Scientist: The target is a nuclear pore complex subunit from Bacteroidota, possibly a single domain: MEPLLIEKTDDTPGIHFDPAQNIFQIAGKSMPENPVKFYSKVFEWLNTFSSEVDSGTSILLNVRFDYFNTASSKLFLDLLDLFAELVEAGATVKVLWNYRKGDDDMKDAGEEYAEMVEIPFEYKEN

The starting minibinder is: MEEERKEIRRRHFKAMVALGEVLDGDGRESWEYPRSEEKTVEELEAFVSNFEAFVEEAIRRAQQ

Structure prediction before any mutation:
């Protein structure tokens, strides 16, 4: 399966999902002008990947948002739900949630997502 | 006081997700993060209460 590579911009996060290298990364700011259009590319990739993922695959989703707006907050929850579906296909999924020192808002956002999805989270202060 | 601040931040996050569900690809600007470390508890409560009121109105209008 070909990797998903979306270059980071001032308003959209960089996304690098490459199962062959076991890389799953999201980083940057998420305030796209058309949030559904931006994230639909990611959802389409994940739906294809879920049909191809091997049982016993281990995934570490490395998330480092500098900021995300309201529309992105719901779409990212949808993204996490798709990763949770990979667990049903036999994968092991964990989220590494990065936040800057002193950014209680971002830290708590990760904790709230962790309560909303059936994926274990680890937290890393940067 | 730290537990109170954490609960106010939790309310904000839940309101953010609810608003995001209503926006449905609208691209509408969301409110900024509360920057809770820069606010007193009273300031944070006011910020989040105002945001919650905005979200309630947005949901109500979307249902018309």
């Amino acid at each position: 399966m070909e990797p998903l590579l979306i270059e980071k911009t001032d308003d959209t996060p960089g996304i690098h999902f490459d199962p062959a290298q076991n890389i799953f990364q999201i980083a940057g700011k998420s305030m796209p002008e058309n949030p559904v259009k931006f994230y639909s590319k990611v959802f389409e990739w994940l739906n294809t990947f879920s049909s191809e993922v091997d049982s016993g695959t281990s995934i570490l989703l490395n998330v480092r948002f500098d900021y995300f707006n309201t529309a992105s907050s719901k779409l990212f929850l949808d993204l996490l739900d798709l990763f949770a579906e990979l667990v049903e296909a036999g994968a092991t999924v964990k989220v590494l949630w990065n936040y800057r020192k002193g950014d209680d808002d971002m830290k708590d956002a990760g904790e709230e997502y962790a309560e909303m999805v059936e994926i274990p989270f680890e937290y890393k202060e940067n | 006081m730290e537990e109170e601040r954490k609960e106010i931040r939790r309310r904000h996050f839940k309101a953010m997700v609810a608003l995001g569900e209503v926006l449905d690809g609208d691209g509408r600007e969301s409110w900024e993060y509360p920057r809770s470390e820069e606010k007193t508890v009273e300031e944070l409560e006011a910020f989040v209460s105002n945001f919650e009121a905005f979200v309630e109105e947005a949901i109500r209008r979307a249902q018309q």

Where do they meet?

Colleague: The binder's first helix lies across target F68, T70, S73, K74 and Y113, and beside acidic D108, E111, E112 and E115. The following binder loop reaches target D105. All structures and binding effects here come from computation, not measurement.

Scientist: Are binder edits M16L, Y33M and P34R harmful or helpful together?

Colleague: Harmful, the prediction says, with no reliable pose. M16 and Y33 originally share target F68, and P34 meets target D105. Any of the replacements could disturb that fit.

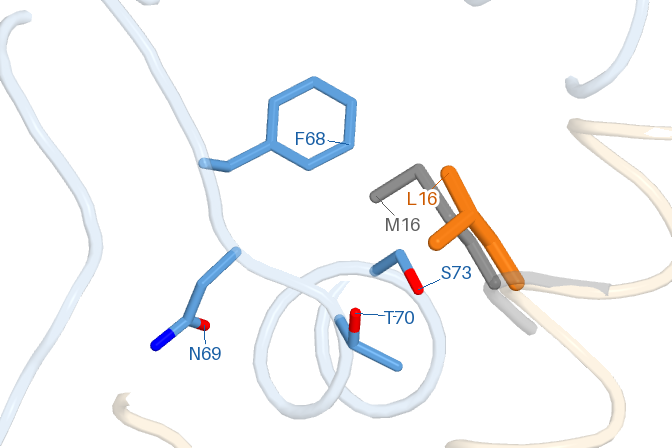
M16L beside target F68, T70 and S73, with the old side chain gray, the new one orange and target residues blue. Only one of the repeated predictions is pictured each time, with dashes for its possible hydrogen bonds; the text counts only contacts that most of the models share.

Scientist: Tighter or looser binding after Y33I, E37D and F51N?

Colleague: Much looser, as modelled, and the placement is uncertain. Isoleucine removes the ring against target F68 and M106, while aspartate keeps a negative charge near target D105. F51 only grazes the target, so asparagine there might instead unsettle the binder's fold.

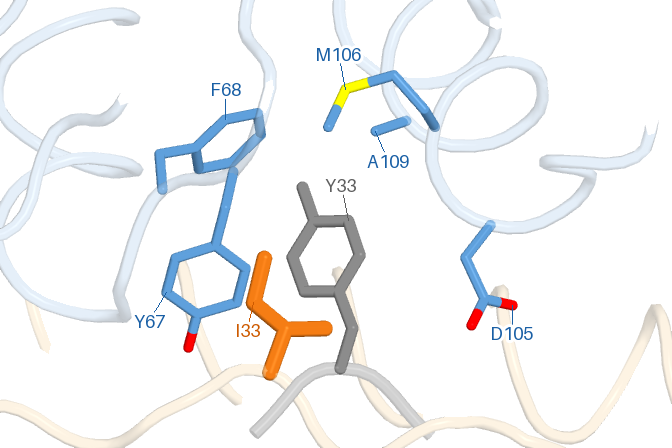
Y33I near target F68, D105 and M106.

Scientist: I'm curious whether R10H, F13H and Y33W leave the target bound more firmly.

Colleague: No, far less firmly, with no dependable predicted complex. Mostly neutral histidine is a poor substitute for R10's salt bridges to target E112 and E115, and it adds polarity where F13 meets target A109 and Y113. Tryptophan's share is unclear.

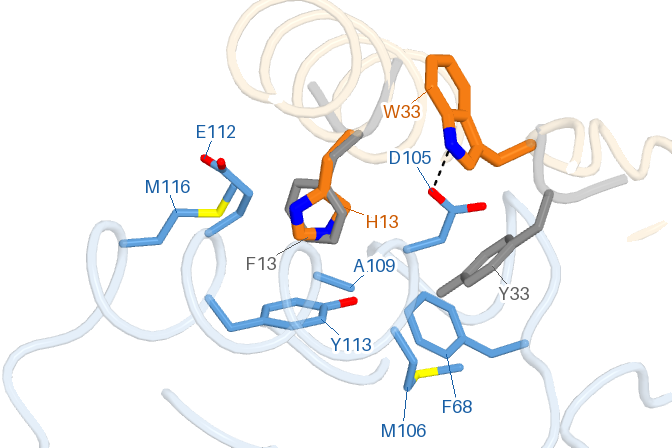
F13H and Y33W among target F68, D105, A109 and Y113.

Scientist: Do K6N, R10Y and L19T harm or help?

Colleague: They do great predicted harm, leaving the pose unresolved. The mutant removes positive charges facing target D108, E111, E112 and E115, and shortens the side chain against target T70. Lost charge pairing is a plausible cause.

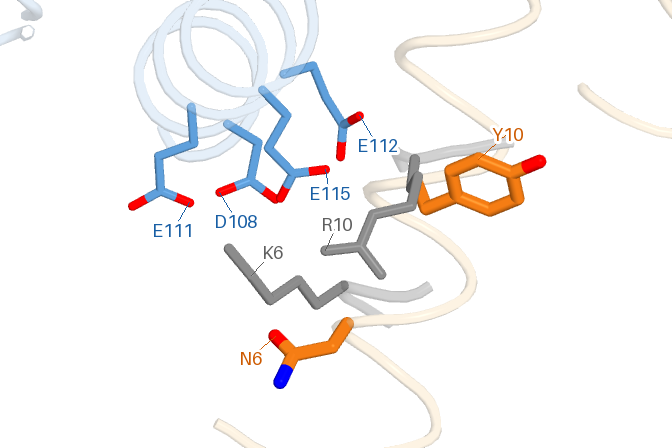
R10Y and K6N laid onto the earlier pose, near target D108, E111, E112 and E115.

Scientist: Tighter or looser with F13W, M16W and S36E?

Colleague: Far looser in the prediction, which cannot place the binder reliably. The tryptophans may crowd the surface around target F68 and Y113, and glutamate puts an acid where serine hydrogen-bonds to target D105.

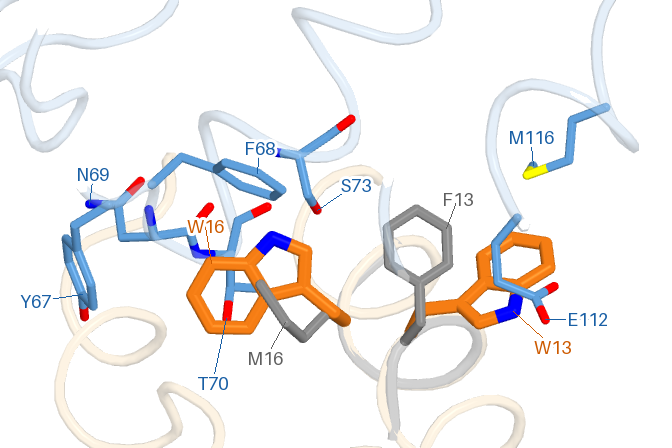
F13W and M16W laid onto the earlier pose, near target F68, S73 and E112.

Scientist: Do F13L and E21A hold the target more firmly?

Colleague: Yes, far more firmly by prediction, so this becomes the working design. L13 keeps phenylalanine's contacts with target A109, E112 and Y113 and adds F68. A21 still touches target K74, and binder V17 now rests against target S73, though M16 leaves T70. Smaller side chains may let the helix seat better, but neither edit is tested alone.

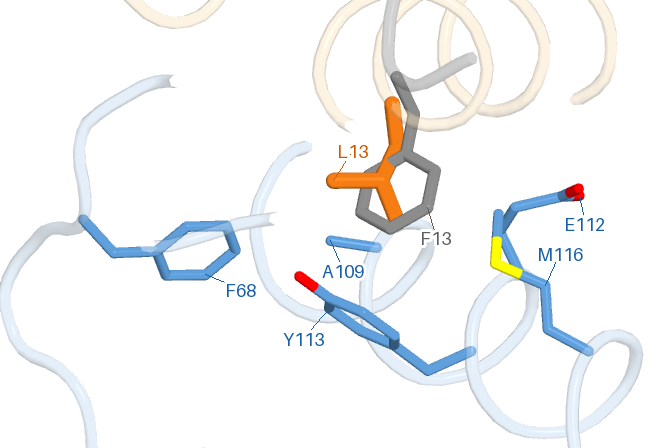
F13L among target F68, A109, E112 and Y113.

Scientist: Is K14Y with A21E harmful or helpful?

Colleague: Very harmful, as computed, and no trustworthy pose emerges. Tyrosine replaces a flexible, positive side chain lying against target E112 and M116, while glutamate returns beside target K74. Either could be responsible.

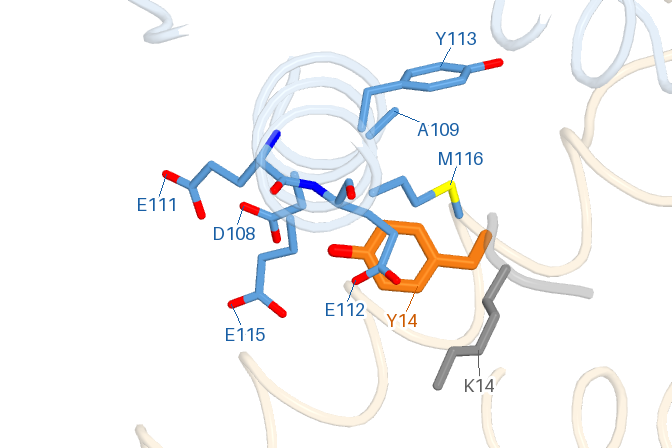
K14Y laid onto the earlier pose, near target E112 and M116.

Scientist: Tighter or looser after M16L, V17I and A21Y?

Colleague: Much looser is the expectation, with the arrangement in doubt. The old residues line target F68, S73, K74 and Y113. Added branching and bulk could crowd that stretch.

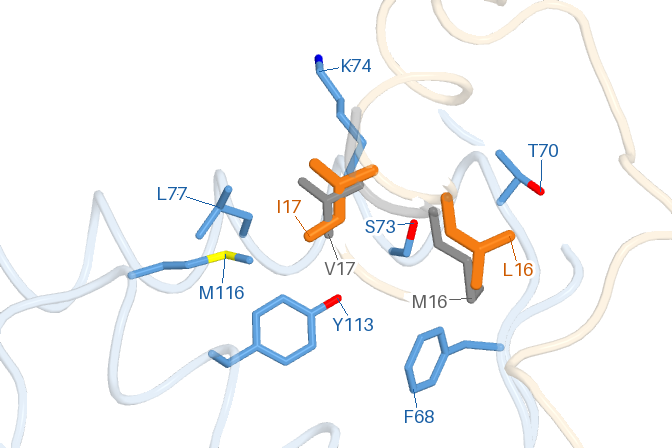
V17I and M16L near target F68, S73, K74 and Y113.

Scientist: Does V17I alone give a firmer hold than the working design?

Colleague: No, a weaker predicted hold. Isoleucine keeps valine's contacts and reaches target M116, and binder K14 pairs with target E112. However, binder K6 loses its salt bridge to target D108, and L23 leaves target T70. The extra carbon may shift the helix.

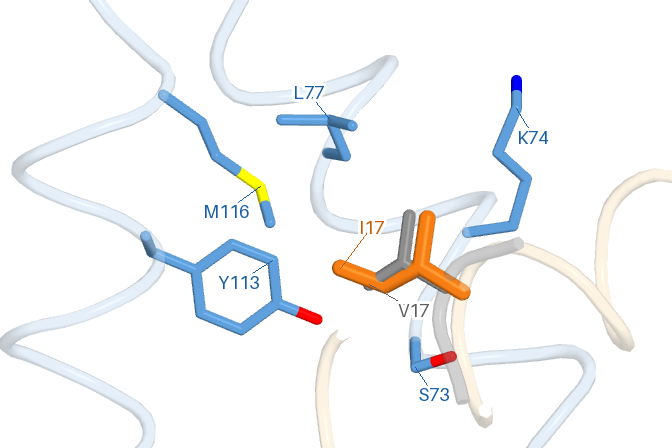
V17I beside target S73, K74, Y113 and M116.

Scientist: Are H12K, K14R and V17I together harmful or helpful?

Colleague: Helpful, according to the prediction, and the working design takes all three. Position 12, previously without a steady partner, forms a salt bridge to target D105. R14 pairs with target E112 and E115, and I17 reaches M116. Binder Y33 trades target F68 and M106 for a hydrogen bond to T70. Since V17I alone hurts, the basic residues probably supply the gain or make isoleucine acceptable.

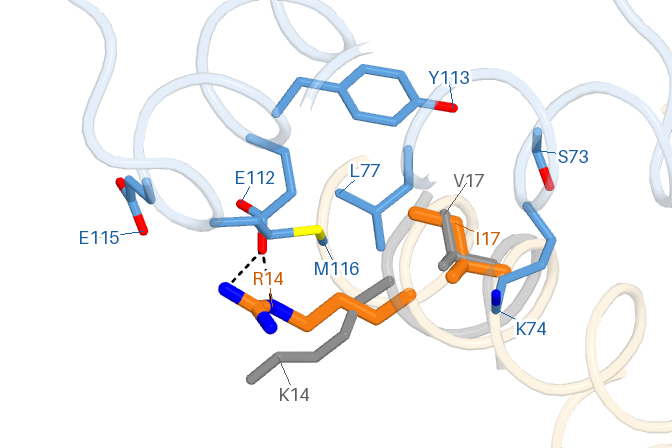
V17I and K14R near target Y113, M116, E112 and E115.

Scientist: Tighter or looser with just M16Q?

Colleague: Far looser, as predicted, without a convincing pose. Methionine lies against target F68 and S73. Glutamine has similar reach but a polar tip, which suggests this spot needs a nonpolar side chain.

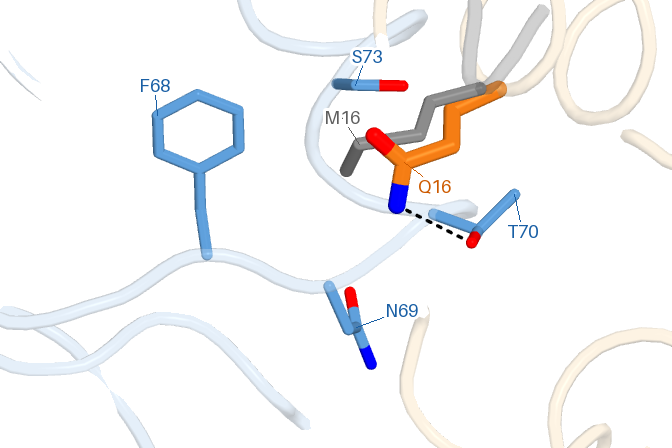
M16Q beside target F68 and S73.

Scientist: Would K6E, R9G and E37F bind the target more firmly?

Colleague: No, far less firmly in the model, and the docking is uncertain. The mutant removes salt bridges to target D108 and E111 and points an acid toward them. Glycine may also loosen the helix. Removing E37's charge near target D103 and D105 evidently cannot compensate.

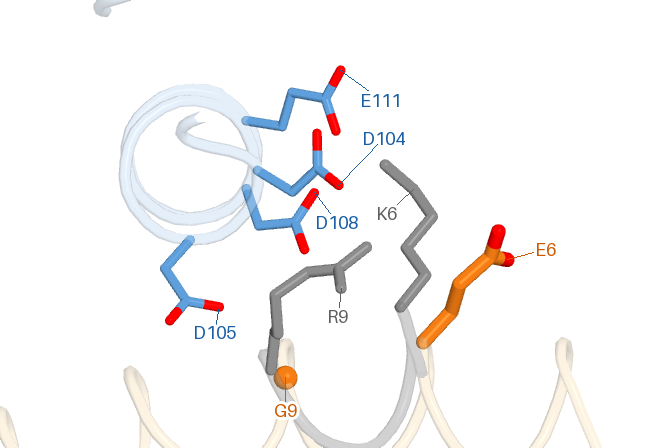
R9G and K6E near target D104, D105, D108 and E111.

Scientist: Harmful or helpful: G20Y, E32M and E37N?

Colleague: Strongly harmful, by prediction. Tyrosine presses against target T70, A71, K74 and L75, which glycine at most brushes. M32 has no steady partner, and N37 hydrogen-bonds to target G102's backbone. But binder K6 loses its bridge to target D108, R14 its bridge to E115, and M16 its backbone hydrogen bond to S73. The ring may wedge the helix away.

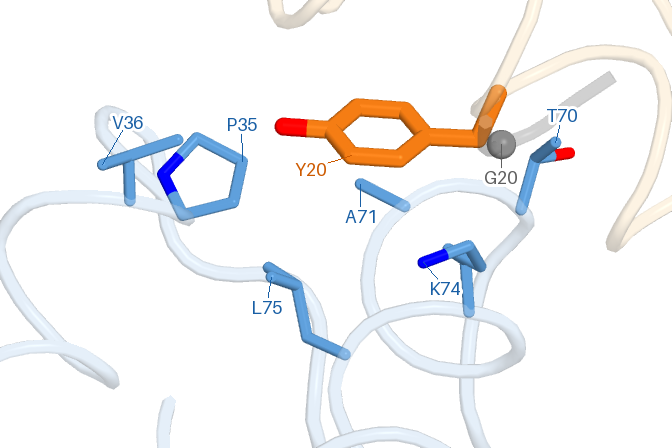
G20Y among target T70, A71, K74 and L75.

Scientist: And E37N alone, tighter or looser?

Colleague: Neither, really, in the prediction, so E37 stays. Asparagine swaps a like charge near target D103 and D105 for the G102 hydrogen bond, and the contacts don't explain why that gains nothing. It does point to G20Y or E32M for the previous loss.

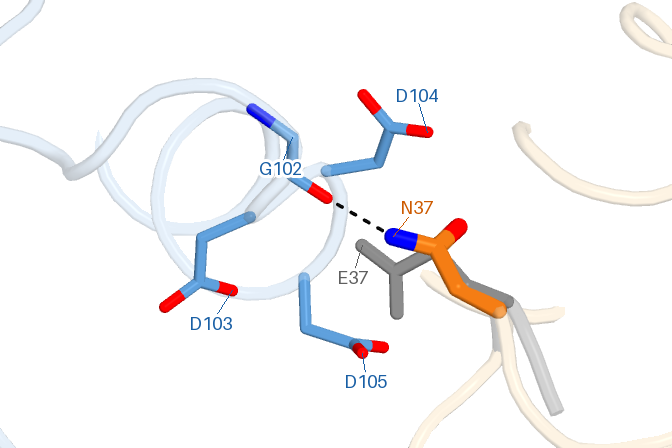
E37N near target G102, D103 and D105.

Scientist: I wonder whether L23P and R35W give a firmer grip.

Colleague: No, a far weaker predicted grip, with no settled pose. Proline could distort the helix end where leucine touches target T70. Tryptophan replaces a positive residue that only skims target D105, and its role can't be separated.

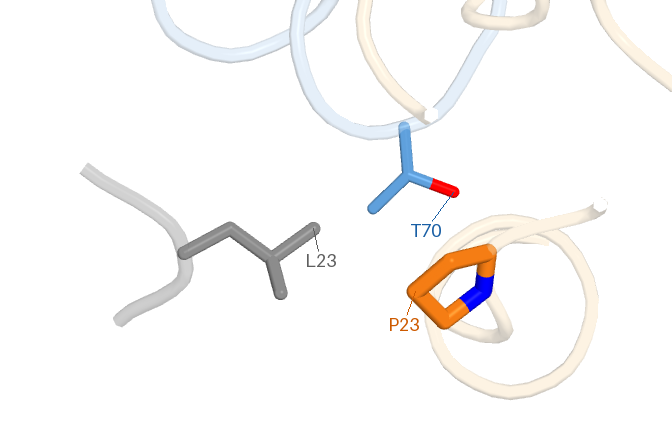
L23P laid onto the earlier pose, near target T70.

Scientist: Does S30P harm or help the complex?

Colleague: It is predicted to help, and joins the working design. Serine has no steady contact, and proline merely brushes target M31. Yet binder E32 gains a salt bridge to target K29 and contacts with M31 and Y67, while K12 loses target D105. Proline may stiffen the loop in a useful shape.

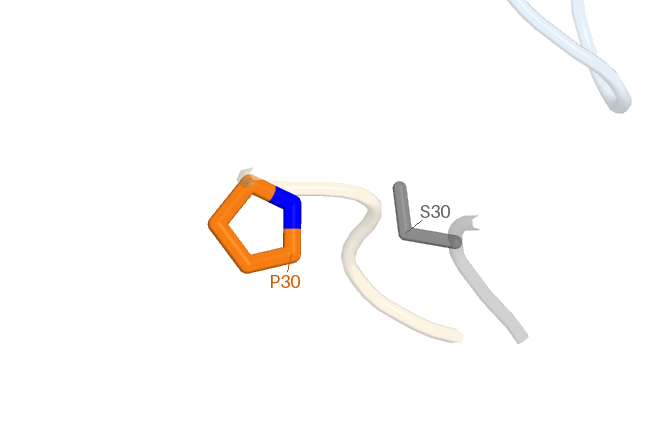
S30P with the old binder laid onto the new pose, and no target residue close enough to draw.

Scientist: Tighter or looser after Y33P and E37N?

Colleague: Much looser, as computed. Y33 hydrogen-bonds to target T70 and, through its backbone, to Y67. Proline loses both, and binder E32 loses target K29. N37 stays peripheral and was neutral earlier, so Y33P is the likelier cause.

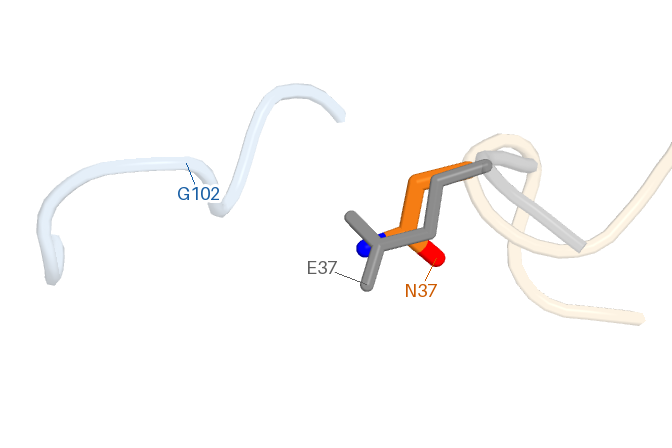
E37N beside target G102.

Scientist: Is the target held more firmly with K6E, D24I and E37N?

Colleague: No, far less firmly, and the predicted placement is unreliable. D24 and E37 scarcely reach the target, whereas K6 pairs with target D108 and E111. I suspect the charge reversal, though it isn't isolated.

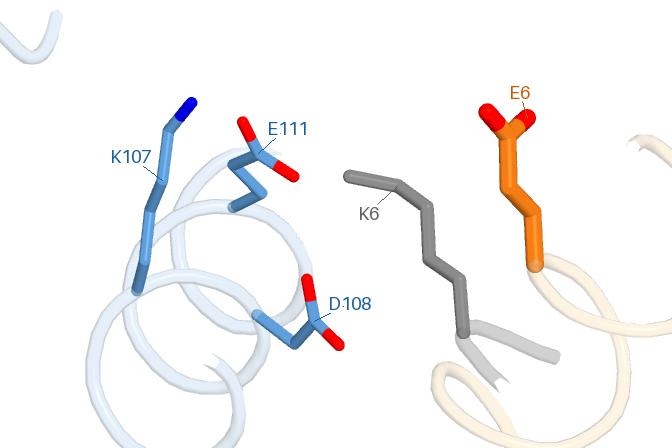
K6E near target K107, D108 and E111.

Scientist: Is K6E with M16Q harmful or helpful?

Colleague: Severely harmful by prediction, with no credible pose. The mutant gives up those same salt bridges and puts a polar group against target F68. M16Q already hurts alone, so this says little about K6E.

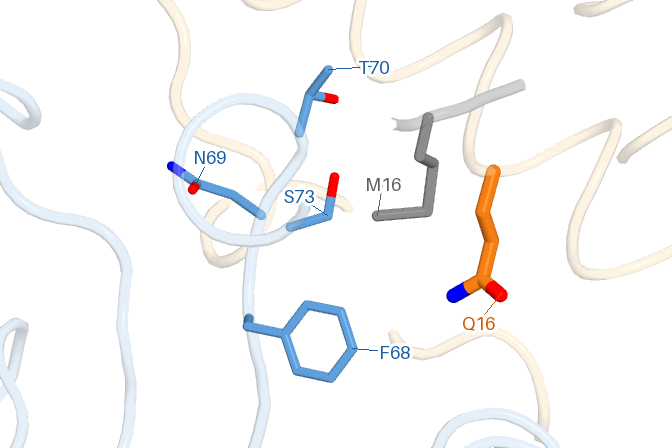
M16Q laid onto the earlier pose, near target F68, N69 and S73.

Scientist: Which design comes out best?

Colleague: The one carrying H12K, F13L, K14R, V17I, E21A and S30P, with a confidently modelled interface and far better predicted binding than the start: MEEERKEIRRRKLRAMIALGAVLDGDGREPWEYPRSEEKTVEELEAFVSNFEAFVEEAIRRAQQ

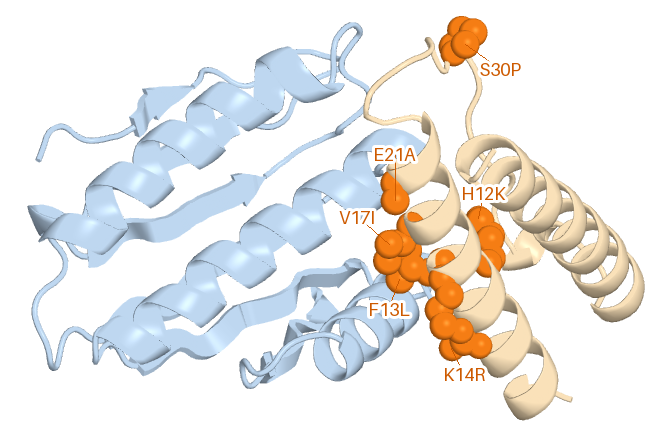
The final complex, with the target pale blue, the binder pale orange and side chains that differ from the start as orange spheres.

Scientist: So what does this target want from a binder?

Colleague: The predictions favor a helix with a nonpolar centre and a basic flank. Binder L13, M16 and I17 cover target F68, S73, Y113 and M116, with small residues at 20 and 21 beside K74. Methionine at 16 has the most direct support, while isoleucine at 17 is favored only alongside K12 and R14. Binder K6, R9, R10 and R14 supply positive charge to target D108, E111, E112 and E115.

In the loop, they favor proline at 30, E32 against target K29, and hydrogen bonds from E29 and Y33 to target T70 and from S36 to target D105. They disfavor glutamine at 16 and, judging from combined edits, bulky rings at the helix centre, acids facing the acidic patch, and replacing Y33.